# Substitutions in a minibinder for a Fusobacterium gamma carbonic anhydrase family protein

The target was a gamma carbonic anhydrase family protein from Fusobacterium: MLFKLGNNIPKIGEKVFIADTARIIGNVNVQDNVSIWYGAVLRGDILYIEIGEGSNIQEGTTVHGEHNADVVIGKNVTIGHNCLIHGAKIGDNSLIGMGTIITDNVEIPKNCFVSSRALVTSKIGKIEEGSFIKGNPAKVVGKISEEQLKMMIATCKSYQDKKDLFLETLEEIK

The starting design was a 74-residue minibinder: SYNLSPEEQKELEEYRKLLEEKRKNPDDAEALMEILKTELDKADNGDMYGAALATFKEIAPKGVKVEDFYDQMF

Structure prediction before any mutation:
């Protein structure tokens, strides 16, 4: 469901899937080929939220910005189930494993892998491209491999194909 | 092509043996997937993660592919 908030109206690109239980409120820009799954909440009431082309926001994930911290999710990013993305930037092709919490002023550059159930705070410091991030509290444990990056890209593509199937065939039974 | 420590090599060997035992029943794809998930969760670097993925693809029966389980992995 899309909600305007004053003069702030969500902008939705082409071939976007938005589940009927998802809530998108206010200053949110959703680029082409994005999918937003059941129970997700994107609340752009304080600052701006951008969801880059081809990205997926899986079930139950909350995205919210805080004062001076826009949320910018890049192209072809996978945000797993039940994440909290709060005031953070996430670069292209990155994958955020389910149940992860990312807090204000964290910048995850492109090609990063965050393991499931991580807690990523600004205490992690500067993160380099292609980092493998793990734990609660999260640390950079190394670099991702080429095979791992291929899997991350394929996962994102799988969600793009899946949302196309939902756009074409999903029907409510009454 | 993976730079693995002696401890990581031993872990990978044990994981391989588990996969080889469980692959004998391809109808138990969920068990194979749980073995993969457990190994990936232990990995603390990209080489071990990549080696675990490559080993799974080598050993898994033809009808059991990582791509079919992406929703369960992430």
């Amino acid at each position: 469901m899309l909600f305007k908030l004053g003069n702030n109206i969500p902008k939705i690109g082409e071939k976007v899937f938005i589940a009927d239980t998802a809530r998108i409120i206010g200053n949110v820009n959703v680029q082409d080929n994005v999918s937003i799954w059941y129970g997700a909440v994107l609340r752009g009431d304080i600052l701006y939220i951008e969801i880059g082309e081809g990205s997926n926001i899986q079930e139950g994930t909350t995205v919210h910005g805080e004062h001076n911290a826009d949320v910018v999710i890049g192209k072809n990013v996978t945000i797993g189930h039940n994440c909290l993305i709060h005031g953070a930037k996430i670069g292209d092709n990155s994958l955020i494993g389910m149940g992860t919490i990312i807090t204000d002023n964290v910048e995850i550059p492109k090609n990063c892998f965050v393991s499931s159930r991580a807690l990523v705070t600004s205490k992690i410091g500067k993160i380099e491209e292609g980092s493998f991030i793990k734990g609660n509290p999260a640390k950079v444990v190394g670099k991702i491999s080429e095979e791992q990056l291929k899997m991350m890209i394929a996962t994102c593509k799988s969600y793009q194909d899946k949302k196309d199937l939902f756009l074409e065939t999903l029907e409510e039974i009454k | 092509s993976y730079n693995l420590s002696p401890e990581e090599q031993k872990e990978l060997e044990e994981y391989r043996k588990l996969l080889e035992e469980k692959r004998k029943n391809p109808d138990d794809a969920e068990a194979l997937m749980e073995i993969l998930k457990t190994e990936l969760d232990k990995a603390d670097n990209g080489d071990m993660y990549g080696a675990a993925l490559a080993t799974f693809k080598e050993i898994a029966p033809k009808g059991v592919k990582v791509e079919d389980f992406y929703d369960q992995m992430f």

The site combined a target helix carrying Glu147, Gln148 and Met151, strands carrying Phe132, Lys134 and Lys143, and loops carrying Leu95, Met98 and Phe113. The binder met this mix of hydrophobic and polar groups with the turn after its second helix, its third helix and its C-terminal tail. All structures and binding outcomes here are computed predictions, with no experimental measurements behind them.

Each mutant was built from and compared with the current lead, the best design up to that point.

## D44R and L53F

In the starting binder, Asp44 in the turn formed a salt bridge with target Lys134, while Leu53 in the third helix rested against target Glu147 and Met151. This mutant replaced them with arginine and phenylalanine.

It was predicted to engage the target far less strongly than the starting design, and no reliable bound structure emerged. Arginine may have repelled Lys134, or the bulky ring may have crowded the target helix, but the effects could not be separated.

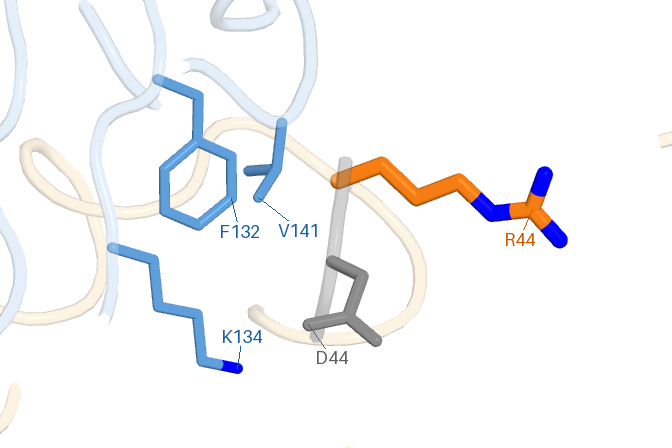
D44R laid onto the earlier design's pose, with the old side chain gray, the new one orange, and target Phe132, Lys134 and Val141 blue. Each close-up shows one of several predicted models, with close polar atoms joined by dashes; only those that persist from model to model count as bonds in the text.

## G46Q

Binder Gly46, at the start of the third helix, made backbone hydrogen bonds to target Ser145 and the main chain of Lys143. Here it became glutamine.

The prediction marked G46Q as strongly affinity-reducing, and the binder's placement became uncertain. Backbone-to-backbone bonding brings two chains close together, probably leaving little room for a side chain.

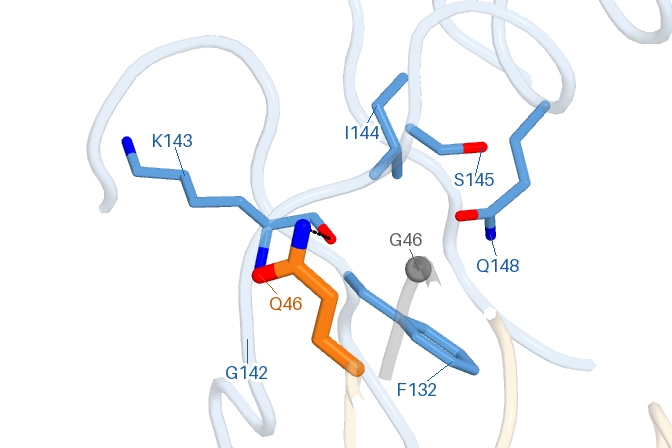
G46Q with target Phe132, Lys143, Ser145 and Gln148.

## D41A

Asp41, in the binder's second helix, reached target Lys134 through a backbone hydrogen bond. The substitution trimmed it to alanine.

In computed binding, the result was a gain over the starting design, and D41A became the current lead. Alanine kept the same hydrogen bond, so that contact did not explain the difference. Its greater preference for helices may have steadied the approach to the turn.

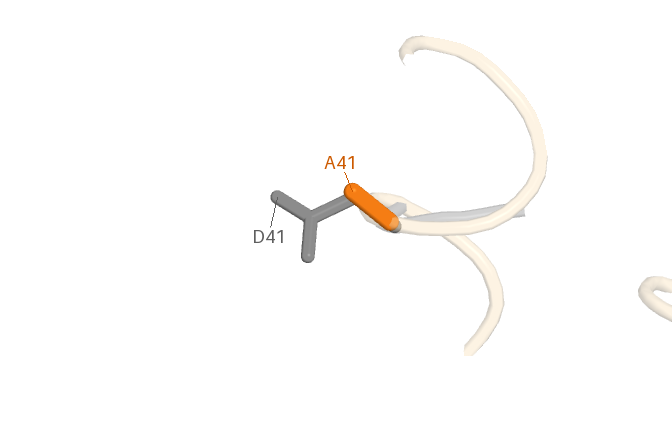
D41A, with no target residue close enough to be drawn.

## N45H and L53E

Binder Asn45, in the turn, only grazed target Phe132 and Lys143, while Leu53 lay against target Glu147 and Met151. They became histidine and glutamate.

For modelled binding, the pair was very harmful, leaving no trustworthy complex. Glutamate would have traded hydrophobic packing for a negative charge beside Glu147, although histidine could also have disturbed the turn.

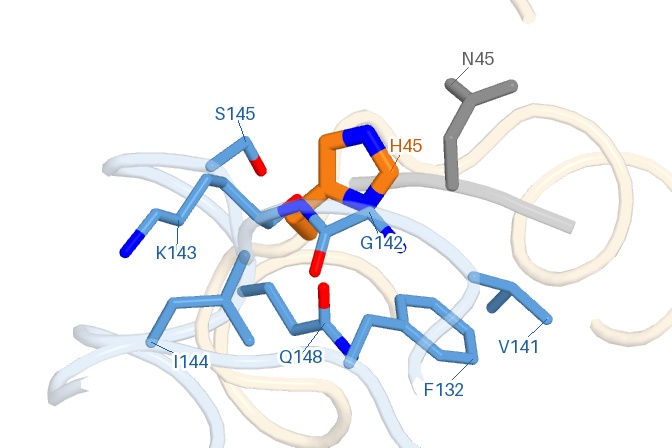
N45H overlaid on the earlier pose, with target Phe132, Val141, Lys143 and Gln148.

## F74P

The binder's terminal residue, Phe74, touched target Leu95, Phe113, Met151 and Thr155 and shared a main-chain hydrogen bond with Met98. This mutant put proline there.

Carrying F74P, the binder was severely impaired in predicted binding relative to the current lead, and could not be placed with confidence. Proline has neither an aromatic ring nor a backbone NH, so both packing and hydrogen bonding may have suffered.

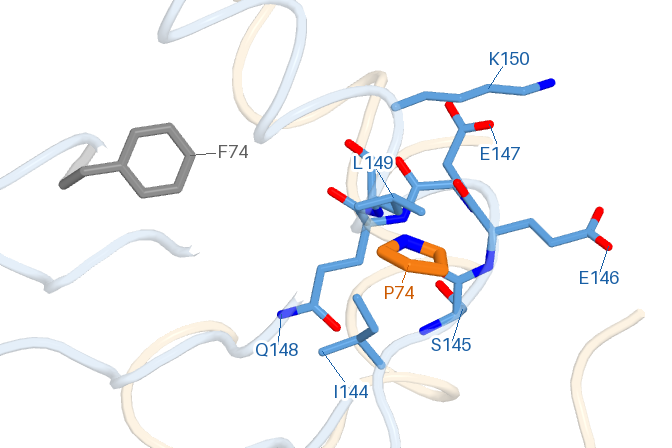
F74P laid onto the earlier pose, with target residues Ile144 through Lys150 drawn.

## N45V

Binder Asn45, with its glancing contacts to target Phe132 and Lys143, was next changed alone, to valine.

The mutant was expected to bind far more weakly than the current lead, and its bound arrangement was unresolved. Such light contacts hardly accounted for the loss. Asparagine readily adopts turn conformations that branched valine resists, so the cause may have been backbone shape.

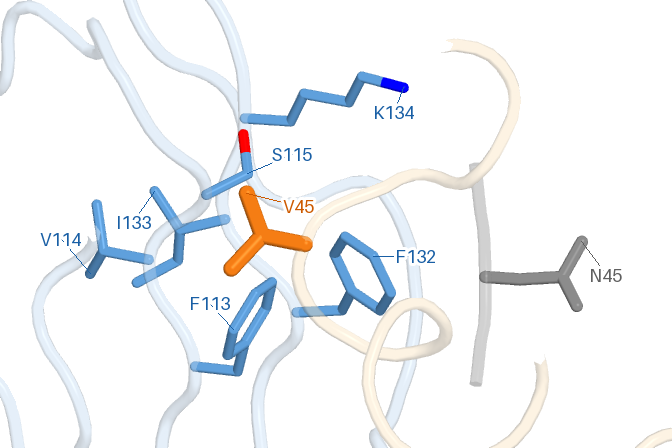
N45V superimposed on the earlier pose, with target Phe113, Ser115, Phe132 and Lys134.

## Y49P and Y70A

Tyr49, in the binder's third helix, nestled against target Phe113, Phe132 and Gln148. Tyr70, in the tail, lay along target Met151, Ala154, Thr155 and Ser158. They became proline and alanine, respectively.

The pair was classed as sharply reducing predicted affinity, with no dependable structure to inspect. Two large packing surfaces disappeared together, and proline may also have distorted the helix, so neither substitution could be singled out.

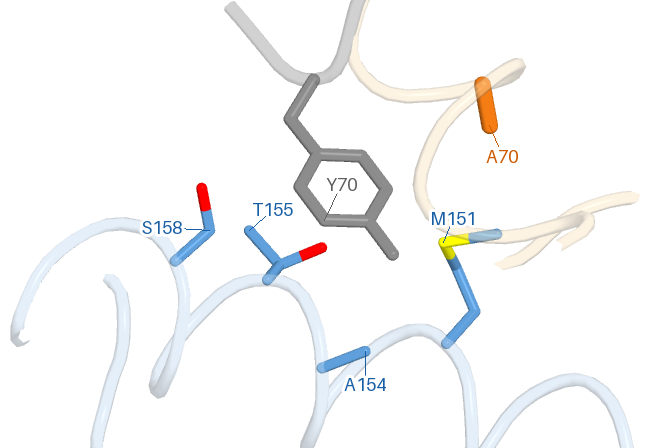
Y70A on the earlier design's pose, with target Met151, Ala154, Thr155 and Ser158.

## G46F

This substitution put phenylalanine at binder Gly46, whose backbone bonded to target Lys143 and Ser145.

The result for computed binding was a large loss relative to the current lead, and no convincing complex formed in the model. Polar glutamine and aromatic phenylalanine had now fared alike, suggesting a limit on space or backbone geometry regardless of polarity.

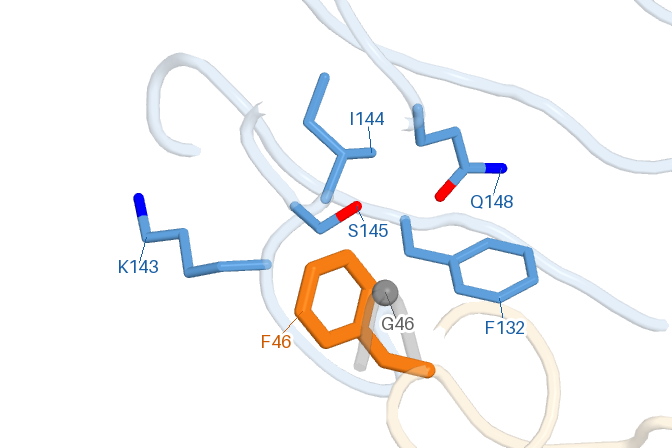
G46F with target Phe132, Lys143, Ile144, Ser145 and Gln148.

## D47S and Y49H

In the binder's third helix, Asp47 just brushed target Ser145, and Tyr49 sat against target Phe113, Phe132 and Gln148. They became serine and histidine.

For predicted binding, the pair was highly beneficial. Both substitutions joined D41A in the current lead.

Ser47 made no persistent target contact, and His49 kept tyrosine's partners. The new contacts appeared in the binder's tail: Glu67 met target Ala154, Asp68 hydrogen-bonded to target Ser158, and Tyr70 gained target Leu95 while leaving Ala154. Meanwhile, binder Ala41 lost its bond to target Lys134, and binder Lys57 lost its salt bridge to target Glu147. The smaller ring may have let the binder settle differently, though this mutant alone could not apportion the credit.

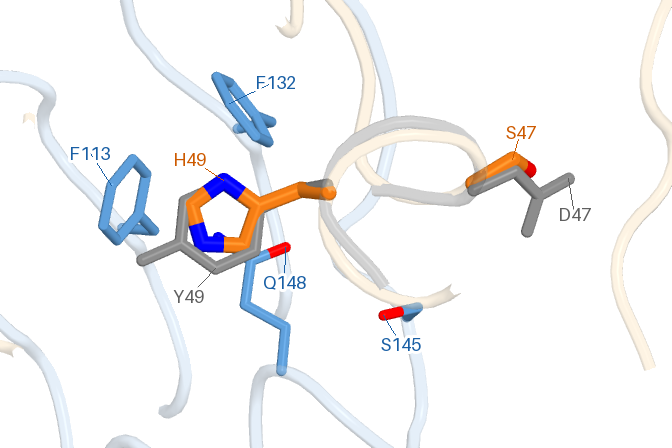
Y49H and D47S with target Phe113, Phe132, Ser145 and Gln148.

## A43K

Ala43, in the binder's turn, made a backbone hydrogen bond to target Lys134. It was replaced with lysine.

With A43K, the binder was greatly impaired in modelled binding compared with the current lead, and its position on the target was unclear. A backbone bond can survive a side-chain swap, but the added positive charge plausibly repelled Lys134.

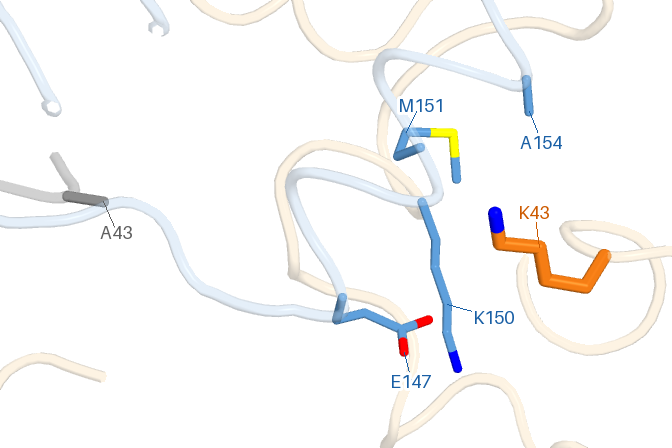
A43K laid onto the earlier pose, with target Glu147, Lys150, Met151 and Ala154 drawn.

## Y70R

Binder Tyr70 now lay among target Leu95, Met151, Met152 and Thr155. This mutant exchanged it for arginine.

It was predicted to hold the target much less tightly than the current lead, and yielded no reliable geometry. This largely nonpolar patch probably suited an aromatic ring better than a charged group, which is costly to remove from water.

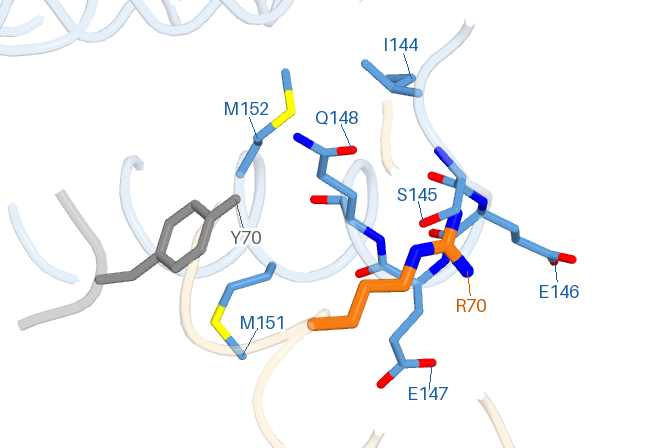
Y70R overlaid on the earlier pose, with target Glu147, Gln148, Met151 and Met152.

## I59V and Q72E

Ile59, in the binder's third helix, had no lasting contact with the target, while Gln72 in the tail leaned on target Met98. They became valine and glutamate.

The computed verdict was strongly affinity-reducing, with the binding mode left in doubt. Valine might have loosened the binder's own packing, or glutamate might have placed an unwelcome charge against Met98.

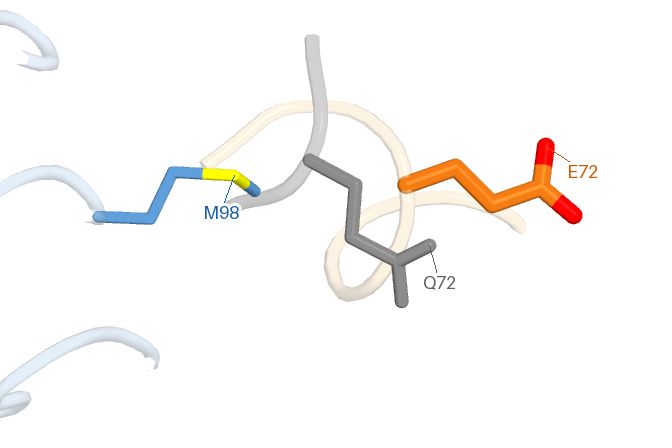
Q72E with target Met98.

## F74Y

In the current lead, Phe74 touched target Leu95 and Phe113, and its backbone bonded to target Ser116. Substituting tyrosine added just a hydroxyl group.

The outcome for predicted binding was a large loss against the current lead. Tyr74 retained the Phe113 contact and the Ser116 bond but no longer packed against Leu95. The hydroxyl probably fitted poorly in this hydrophobic spot and shifted the ring.

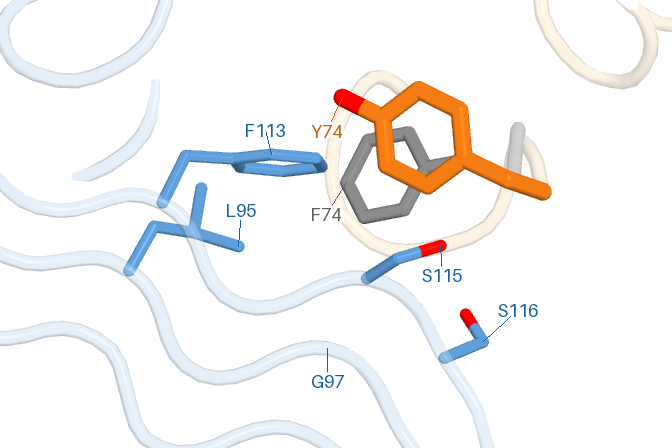
F74Y with target Leu95, Gly97, Phe113, Ser115 and Ser116.

## D68T

Asp68, in the binder's tail, hydrogen-bonded to target Ser158. Here it became threonine.

For expected binding, D68T was very damaging, and the model settled on no clear complex. Threonine can form hydrogen bonds too, but its shorter, branched side chain may have missed Ser158 or reshaped the tail.

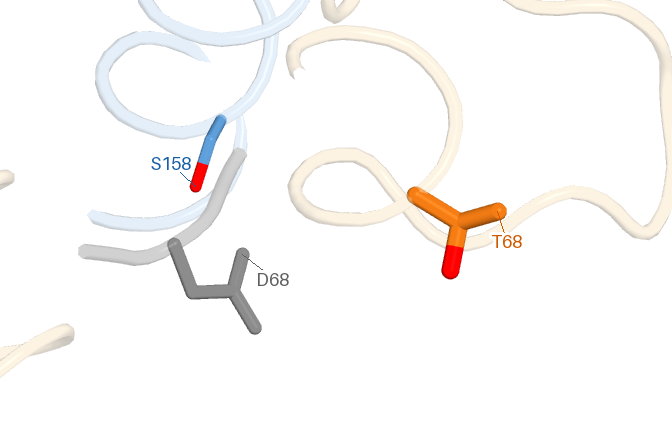
D68T on the earlier design's pose, with target Ser158.

## H49Y

Binder His49 contacted target Phe113, Phe132 and Gln148. This substitution restored the original tyrosine while keeping Ser47.

Carrying H49Y, the binder was far weaker in predicted binding than the current lead. Tyrosine kept those partners and added target Met151. Binder Ala41 regained its bond to target Lys134, and binder Tyr70 returned to target Ala154 and Ser158. However, the tail's Val66, Glu67 and Asp68 lost their respective contacts with target Met151, Ala154 and Ser158.

The reversal isolated histidine as important, at least alongside Ser47. Tyrosine touched more of the target locally, but apparently at the expense of a better-seated tail.

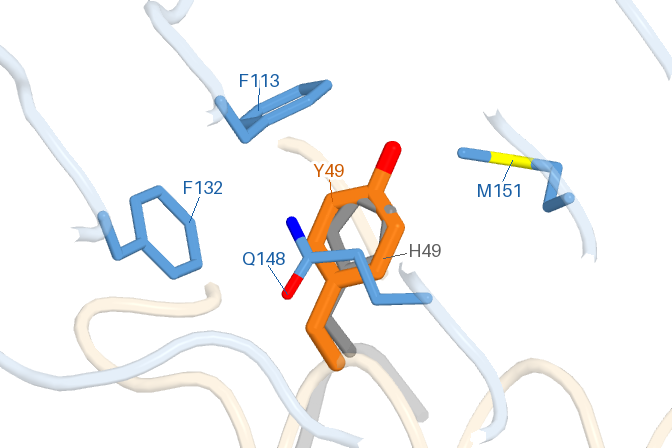
H49Y with target Phe113, Phe132, Gln148 and Met151.

## D71N and Q72M

Binder Asp71 hydrogen-bonded to target Gln58 and Tyr159 and lay against Thr155 and Tyr159, while its neighbor Gln72 touched target Met98. They became asparagine and methionine.

This mutant was computed to engage the target far less strongly than the current lead, without a credible bound structure. Neutralizing Asp71 may have weakened its hydrogen bonds, but an effect of methionine on the tail could not be excluded.

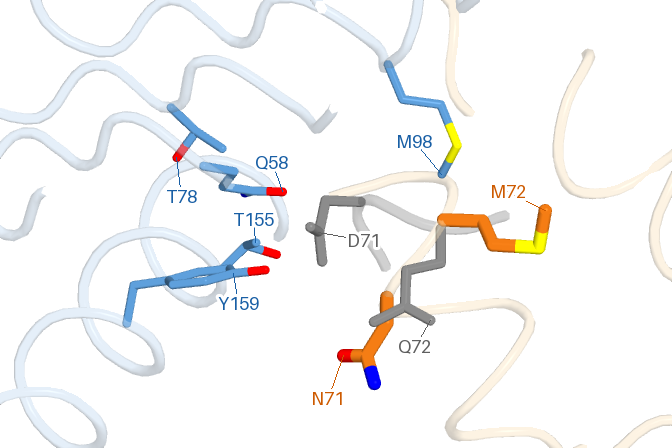
D71N and Q72M laid onto the earlier pose, with target Gln58, Thr78, Met98, Thr155 and Tyr159.

## The resulting design and the target's preferences

The best design carried D41A, D47S and Y49H, and was predicted to bind far better than the starting one, with a confidently modelled interface.

Its sequence was: SYNLSPEEQKELEEYRKLLEEKRKNPDDAEALMEILKTELAKADNGSMHGAALATFKEIAPKGVKVEDFYDQMF

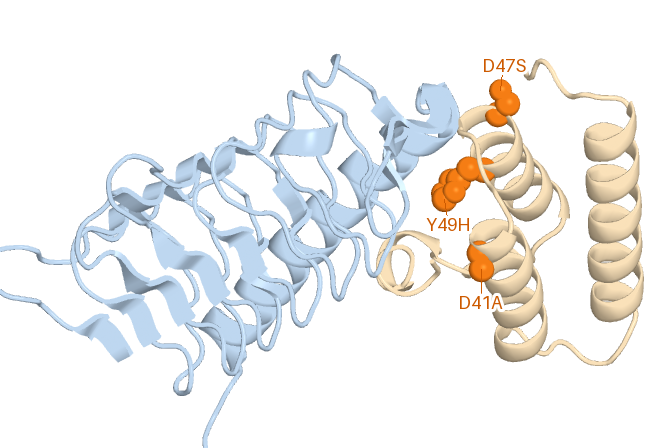
The whole final complex, with the target pale blue, the binder pale orange and side chains that differ from the start as orange spheres.

Around the binder's turn, the predictions favored a close fit to the target's strands: alanine at 41 and 43, Asp44 paired with target Lys134, Asn45, and Gly46 bonded to target Lys143 and Ser145. They argued against positive charge near Lys134, valine at 45 and bulky replacements for the glycine.

In the third helix, they favored histidine over the larger tyrosine at 49, facing target Phe113, Phe132 and Gln148. Ser47 accompanied it, with no separate benefit established. Leu53 supplied aliphatic packing against target Met151, though its alternatives were tested only in pairs.

In the tail, they favored aromatic rings against the hydrophobic surface around target Leu95, with tyrosine over arginine at 70 and phenylalanine over tyrosine or proline at 74. They also favored aspartate at 68 to bond with target Ser158 and, on the weaker evidence of paired substitutions, keeping Asp71 and Gln72. Even an added hydroxyl was costly here, so the predictions favored leaving the tail's side chains intact.